# Mutating a minibinder against a Haloglomus NADAR family protein

The target is a NADAR family protein from Haloglomus.

Target sequence: MATVRWPTQDVVGPFEGDSRFLSNFAPIGVRYDGTEFATAEHAYQAAKARNKPDIYDRIAAATDPDEAKRLGRRVALPDDWEDRKRYVMLEVVTAKFGQHPDYRERLLETGRRTIVELNSWDDTYWGADIETGLGRNVLGRILMGVRSTLRFDRGP

Starting binder: DFIKRLEFAVRNKADKDALLKLAKDLEEEGYKEKAEDLREFIENMFEAYGLKGSGAYKKLEKYFKAFEKYVEKQ

Predicted complex (target, then binder):
Amino acid sequence: MATVRWPTQDVVGPFEGDSRFLSNFAPIGVRYDGTEFATAEHAYQAAKARNKPDIYDRIAAATDPDEAKRLGRRVALPDDWEDRKRYVMLEVVTAKFGQHPDYRERLLETGRRTIVELNSWDDTYWGADIETGLGRNVLGRILMGVRSTLRFDRGP
Amino acid sequence: DFIKRLEFAVRNKADKDALLKLAKDLEEEGYKEKAEDLREFIENMFEAYGLKGSGAYKKLEKYFKAFEKYVEKQ
């Protein structure tokens, strides 16, 4: 999928302030894969280590999402991780907003506005550059997709 | 009900254009907001997963089954 120029104004993003709840780093617990995680970041990073129980448990027990990410970067990745990581992220985000009615409603309140993980740390896969809008914004697309399915399920 | 119609289309390996046609049909049946929600889903989830090829449909099917499970248990 090609890098796209995303809008950097009049969007939902960056994920700070009132939009912090959209960040994987937000302190919003998620039950995923049979485990309770302190944040979506913990859950995503632990998924890299499903076949390595000691590492998995260390990531799950990390005191904050920064430590979880640091530990996750050290995992020897499964051969198919690059193909699976989008699906893992979708499952984690779906669980997060499915399990928290208050945050589910806040996600729905973003309406149909474009959601962009604007950042300054060069993550153009999950997000987009905050100054240029260049990136794939895969996390933003997942958030908008989950928003649409939640709205679709509300009924008439 | 609308998720069931989408699930059926995915299980029959509908491509992106076929699913956008479903959204248009829903709009013509008077379900304008549901049609727009489906279009947003297609544009964002299909693009994120790259639904060209048979493997992409299996990933999307897993998503719908997982999502239905969470909704039923919530």

Every structure and binding outcome here is predicted rather than measured.

## Variant 1

The starting binder, our first baseline, receives E to A at position 36 and Y to E at position 63. E36 rests against target R112, and Y63 hydrogen-bonds to target T149. Does predicted binding go down?

No, it stays about level, and the baseline is kept. A36 and E63 touch the same partners, minus the hydrogen bond, which suggests that neither original side chain is essential.

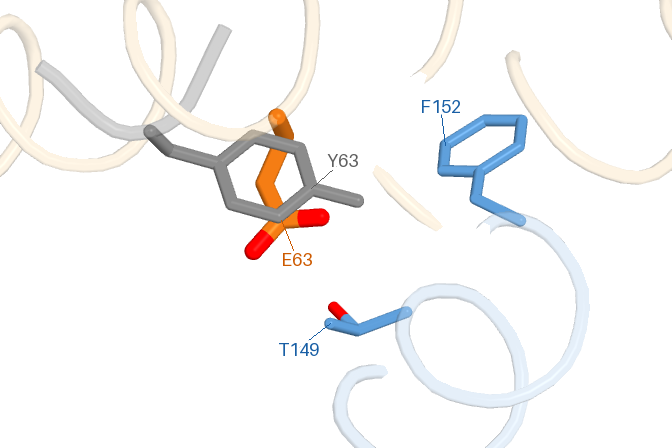
Y to E at position 63 near target T149 and F152, with the old binder laid onto the new pose (old side chain gray, new orange, target residues blue). Each close-up shows one of several predicted models, with close polar atoms joined by dashes; the text counts only contacts that most of the models share.

## Variant 2

The mutations are K to M at position 34, K to W at position 59 and K to Y at position 62. Only K34 has steady contacts, bonding to the backbone of target F152 and touching G155. Is predicted binding better or worse?

Worse, so the baseline stands. The variant cannot be placed reliably on the target, leaving no contacts to explain the loss.

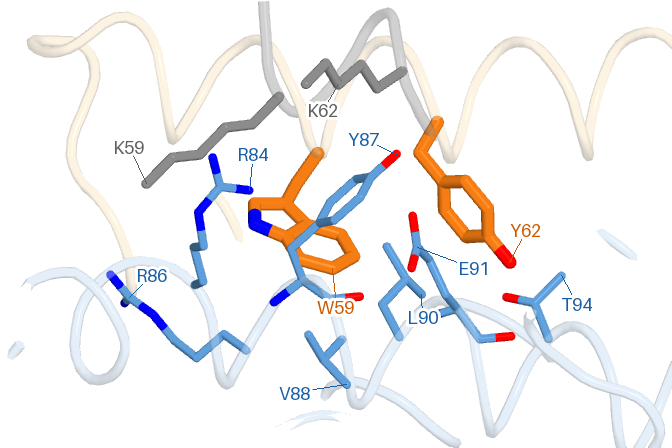
K to W at position 59 and K to Y at position 62, overlaid on the earlier pose near target Y87, L90 and T94.

## Variant 3

Binder E47 touches target M1 and R141, while binder E72 has no steady partner. Could E to G at position 47 and E to K at position 72 boost affinity?

Yes, predicted binding rises, and this becomes the baseline. Neither new residue holds a contact, but the binder shifts: its E40 and Y63 hydrogen-bond to target S148 and T94 respectively, and its K59 meets target Y87. The gain may come from this repositioning, though neither mutation can take sole credit.

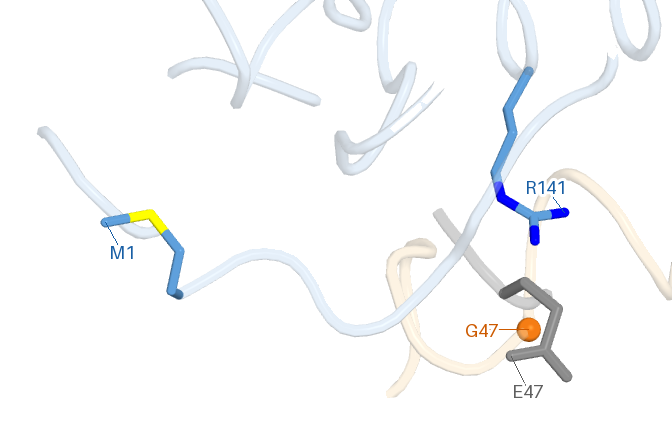
E to G at position 47, with target M1 and R141.

## Variant 4

This variant combines D to M at position 37, G to D at position 50 and A to V at position 56. D37 forms salt bridges with target R112 and R151, G50 has no steady contact, and A56 grazes target Y87. How does the modelled interaction change?

It is diminished, and the mutations are dropped. M37 lies against target R151 and F152, while D50 and V56 hold no contacts. Uncharged methionine cannot form the salt bridges, a plausible source of the loss.

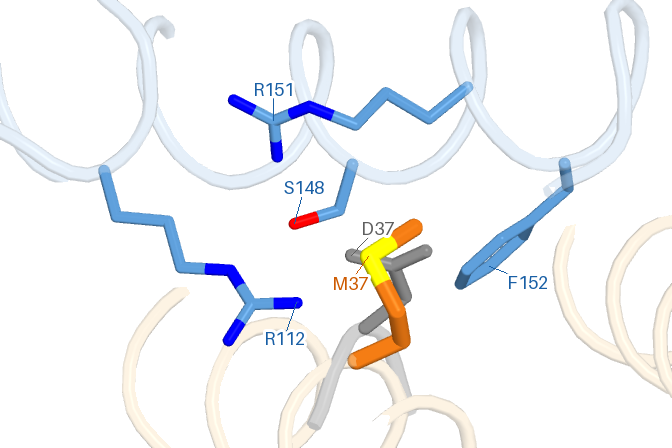
D to M at position 37, with target R112, R151 and F152.

## Variant 5

Neither L20 nor G47 of the binder steadily touches the target. With L to F at position 20 and G to E at position 47, is predicted binding stronger or weaker?

Weaker, so the baseline stays. E47 regains contact with target R141, and F20 remains outside the interface. These contacts do not explain the result, though the bulkier F20 might disturb the binder's own packing.

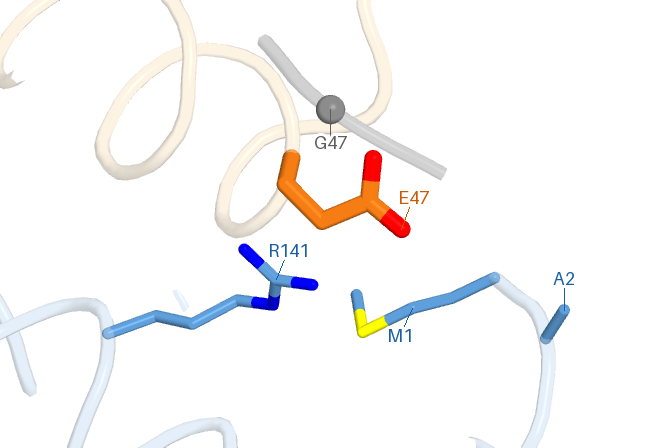
G to E at position 47, with target M1, A2 and R141.

## Variant 6

Binder A66 and F67 both sit against target F152. What happens with A to R at position 66 and F to L at position 67?

Predicted binding weakens, and neither mutation is kept. R66 bonds to the backbone of target D153, and L67 touches target P156. Hydrogen bonds to target S148 and T94 disappear. A small side chain beside an aromatic one may fit the target's F152 ring better.

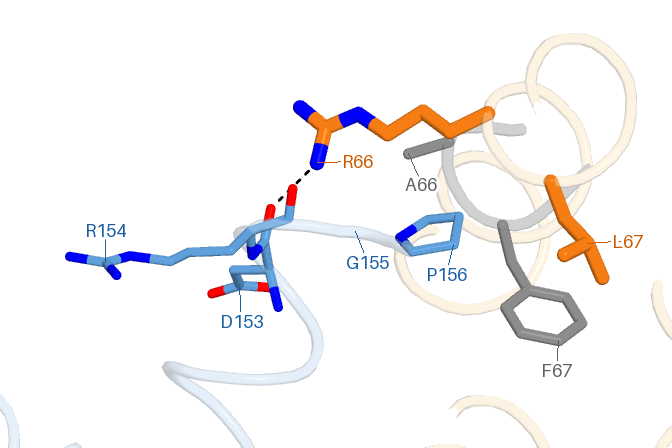
A to R at position 66 and F to L at position 67 near target D153 and P156, with the old binder laid onto the new pose.

## Variant 7

In the baseline, binder K34 and loop residue L51 lack steady target contacts. After K to Y at position 34 and L to Y at position 51, does predicted binding fall?

Yes, it falls, and the baseline holds. Y34 finds no partner, while Y51 touches target D83 and hydrogen-bonds to R84. However, binder F41 loses target T149 and binder K59 loses target Y87. The new loop contacts may come at the expense of more useful helix contacts.

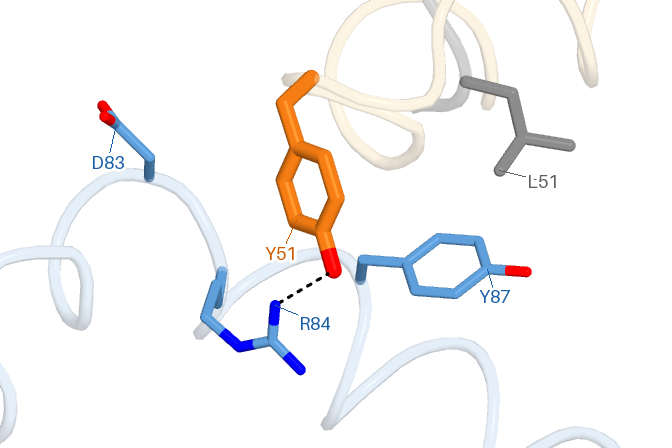
L to Y at position 51 near target D83, R84 and Y87, with the old binder laid onto the new pose.

## Variant 8

The mutations are L to V at position 51 and Y to D at position 63. L51 has no steady partner, whereas Y63 touches target L90, T94 and T149, hydrogen-bonding to T94. Is the variant expected to bind better or worse?

Better, and it becomes the baseline. V51 stays off the target, and D63 keeps only target T149. Binder F41 gains target S148, and binder K73 reaches target P156. Removing the bulky ring may let the helices settle more favorably, although V51 could also contribute.

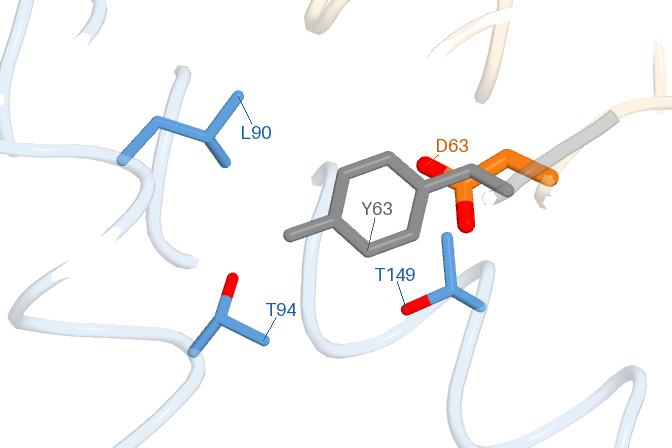
Y to D at position 63, with target L90, T94 and T149.

## Variant 9

Binder Y49, A56 and K73 touch target L90, Y87 and P156, respectively. Could Y to F at position 49, A to T at position 56 and K to E at position 73 raise affinity?

No, predicted binding drops, so the baseline remains. The pose shifts, with F49 contacting target R86, Y87 and L90 while T56 and E73 lose their partners. Branched threonine may fit poorly beside target Y87, and the charge reversal may also hurt.

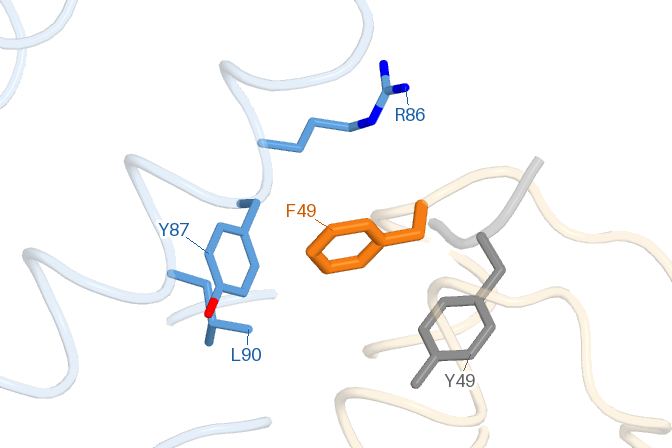
Y to F at position 49 near target R86, Y87 and L90, with the old binder laid onto the new pose.

## Variant 10

Binder D63 contacts target T149, and binder A66 contacts target F152. How do D to H at position 63 and A to S at position 66 alter the modelled interaction?

It is greatly diminished, and both are discarded. H63 touches target L90 and hydrogen-bonds to T149, but the binder moves. Its S66 only brushes target E91 and T94, and its F67 leaves target F152. A ring at 63, added polarity at 66, or both may unseat the helix.

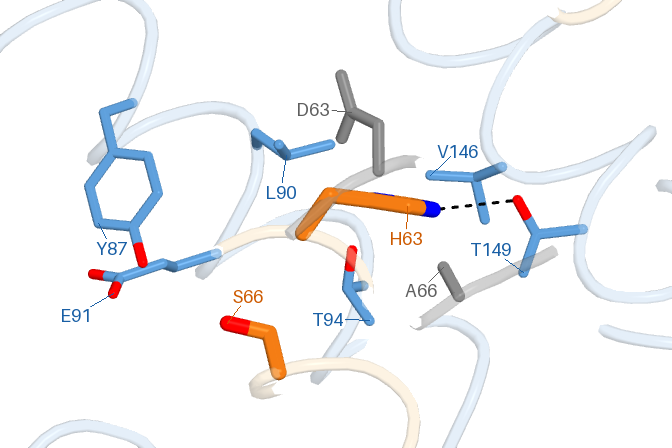
D to H at position 63 and A to S at position 66 near target L90, T94 and T149, with the old binder laid onto the new pose.

## Variant 11

This variant carries N to S at position 44, A to G at position 56 and F to M at position 67. N44 hydrogen-bonds to target R141 and touches M144, while A56 and F67 meet target Y87 and F152, respectively. Is predicted binding stronger or weaker?

Much weaker, leaving the baseline in place. S44 keeps its neighbors but loses the hydrogen bond, and the backbone of binder E43 also releases target R141. G56 only skims target Y87, while M67 retains target F152. Serine may be too short for the bond, and glycine may loosen its helix.

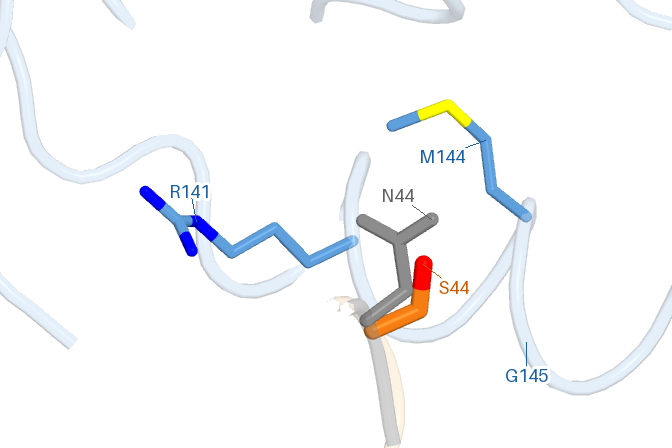
N to S at position 44, with target R141, M144 and G145.

## Variant 12

Binder G47 grazes target R86, while binder K59 and K73 touch target Y87 and P156, respectively. What happens with G to E at position 47, K to R at position 59 and K to R at position 73?

Predicted binding improves, giving a new baseline. The E47 backbone hydrogen-bonds to target R86. R59 stretches across target Y87, L90 and T94, bonding to T94, and R73 bonds to the backbone of target F152. Arginine's reach and broad hydrogen-bonding tip probably help. The role of E47 is unclear, since it also appears in variant 5.

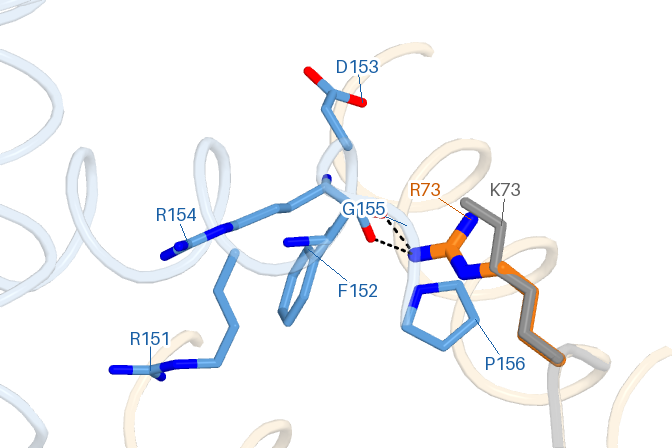
K to R at position 73, with target R151 through P156.

## Variant 13

The mutations are E to A at position 40, F to K at position 41 and R to V at position 59. E40 forms a salt bridge with target R147, F41 covers target S148, T149 and F152, and R59 spans target Y87, L90 and T94. Does predicted binding go down?

Yes, sharply, and the baseline is retained. No reliable pose emerges. Losing a charge pair, an aromatic ring and a long side chain together probably removes too much support, but their shares cannot be separated.

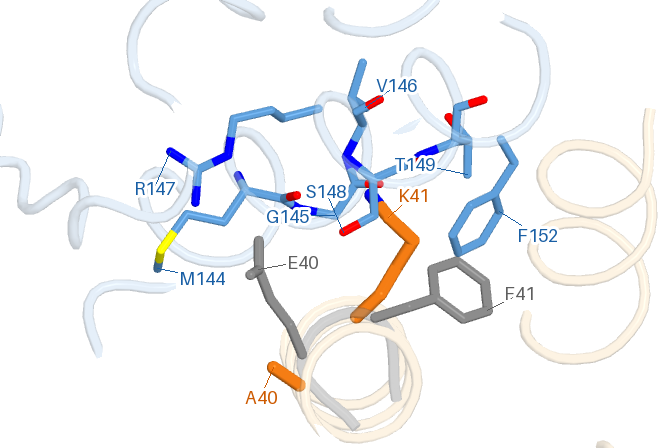
F to K at position 41 and E to A at position 40, overlaid on the earlier pose near target R147, T149 and F152.

## Variant 14

Binder E40 pairs with target R147, and binder N44 hydrogen-bonds to target R141. Do E to I at position 40 and N to E at position 44 leave predicted binding better or worse?

Far worse, so neither is kept. E44 gains salt bridges to target R86 and R141, but I40 merely touches target M144, and binder R59 leaves target Y87 and L90. The placement of a salt bridge seems to matter more than simply having one.

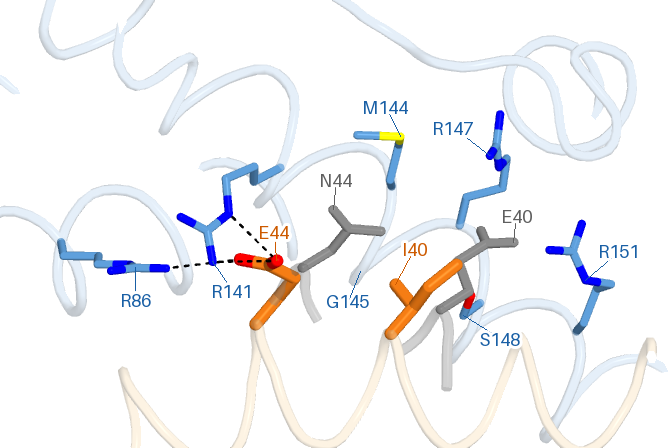
N to E at position 44 and E to I at position 40, with target R86, R141, M144 and R147.

## Variant 15

Binder E33 brushes target R112, A48 rests on target I142, and R73 bonds to the backbone of target F152. Could E to K at position 33, A to T at position 48 and R to L at position 73 boost affinity?

No, they are predicted to reduce it, and the baseline stands. K33 still brushes target R112, T48 switches to target R86 and L90, and L73 touches target P156. Leucine's side chain cannot hydrogen-bond, and threonine may crowd binder R59, which loses contact with target L90.

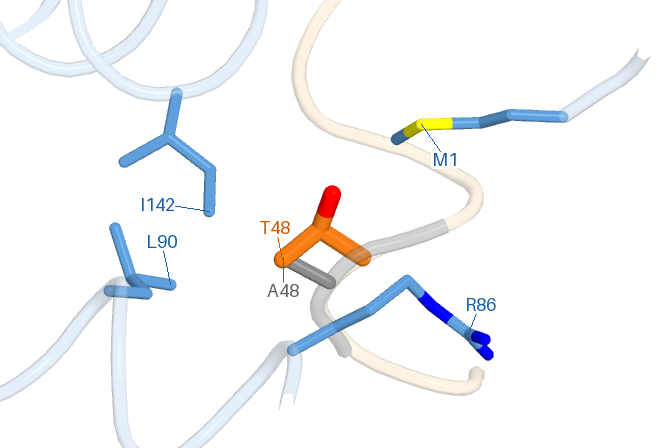
A to T at position 48, with target R86, L90 and I142.

## Variant 16

Binder D63 touches target T149, and binder R73 bonds to the backbone of target F152. How do D to Y at position 63 and R to K at position 73 alter the modelled interaction?

It is greatly diminished, and both are dropped. Y63 hydrogen-bonds to target T94, while binder R59 loses that bond and its contact with target L90. K73 only skims target D153 through G155. Tyrosine probably competes with R59 for the same surface, and the lost bond at 73 may add to the cost.

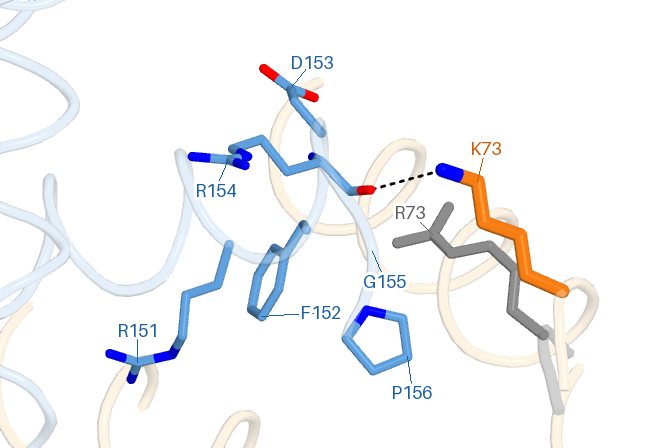
R to K at position 73, with target R151 through P156.

## What the target wants from a binder

The best design is variant 12, which has a confidently modelled interface and is predicted to bind far better than the start. It carries V51, R59, D63, K72 and R73, with position 47 back at its original E.

Final binder: DFIKRLEFAVRNKADKDALLKLAKDLEEEGYKEKAEDLREFIENMFEAYGVKGSGAYKRLEKDFKAFEKYVKRQ

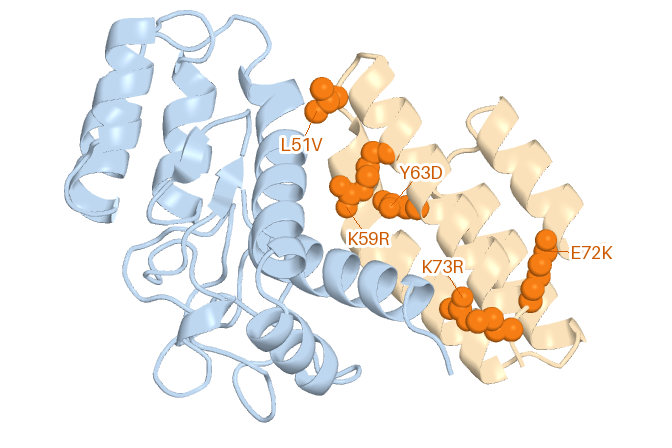
The final complex, with the target pale blue, the binder pale orange and side chains that differ from the start as orange spheres.

The binder's third and fourth helices carry most of the interface. Because the mutations come in groups, preferences at single positions are inferences.

On the third helix, the predictions favor acidic D37 facing target R112 and R151, acidic E40 facing target R147, and the neutral amide of N44 bonding to target R141. Aromatic F41 covers target T149 and F152, small A48 fits against target I142, and M45 and Y49 rest on target L90.

On the fourth helix, they favor small A56 beside target Y87, long R59 reaching target T94, and short D63 leaving it room. Binder A66, F67 and Y70 give target F152 nonpolar surroundings, and R73, just past the helix, bonds to its backbone.

The predictions argue against removing the acids at 37 and 40, putting a ring at 63, or replacing the alanines at 48, 56 and 66. They also disfavor gaining new contacts at the cost of this arrangement.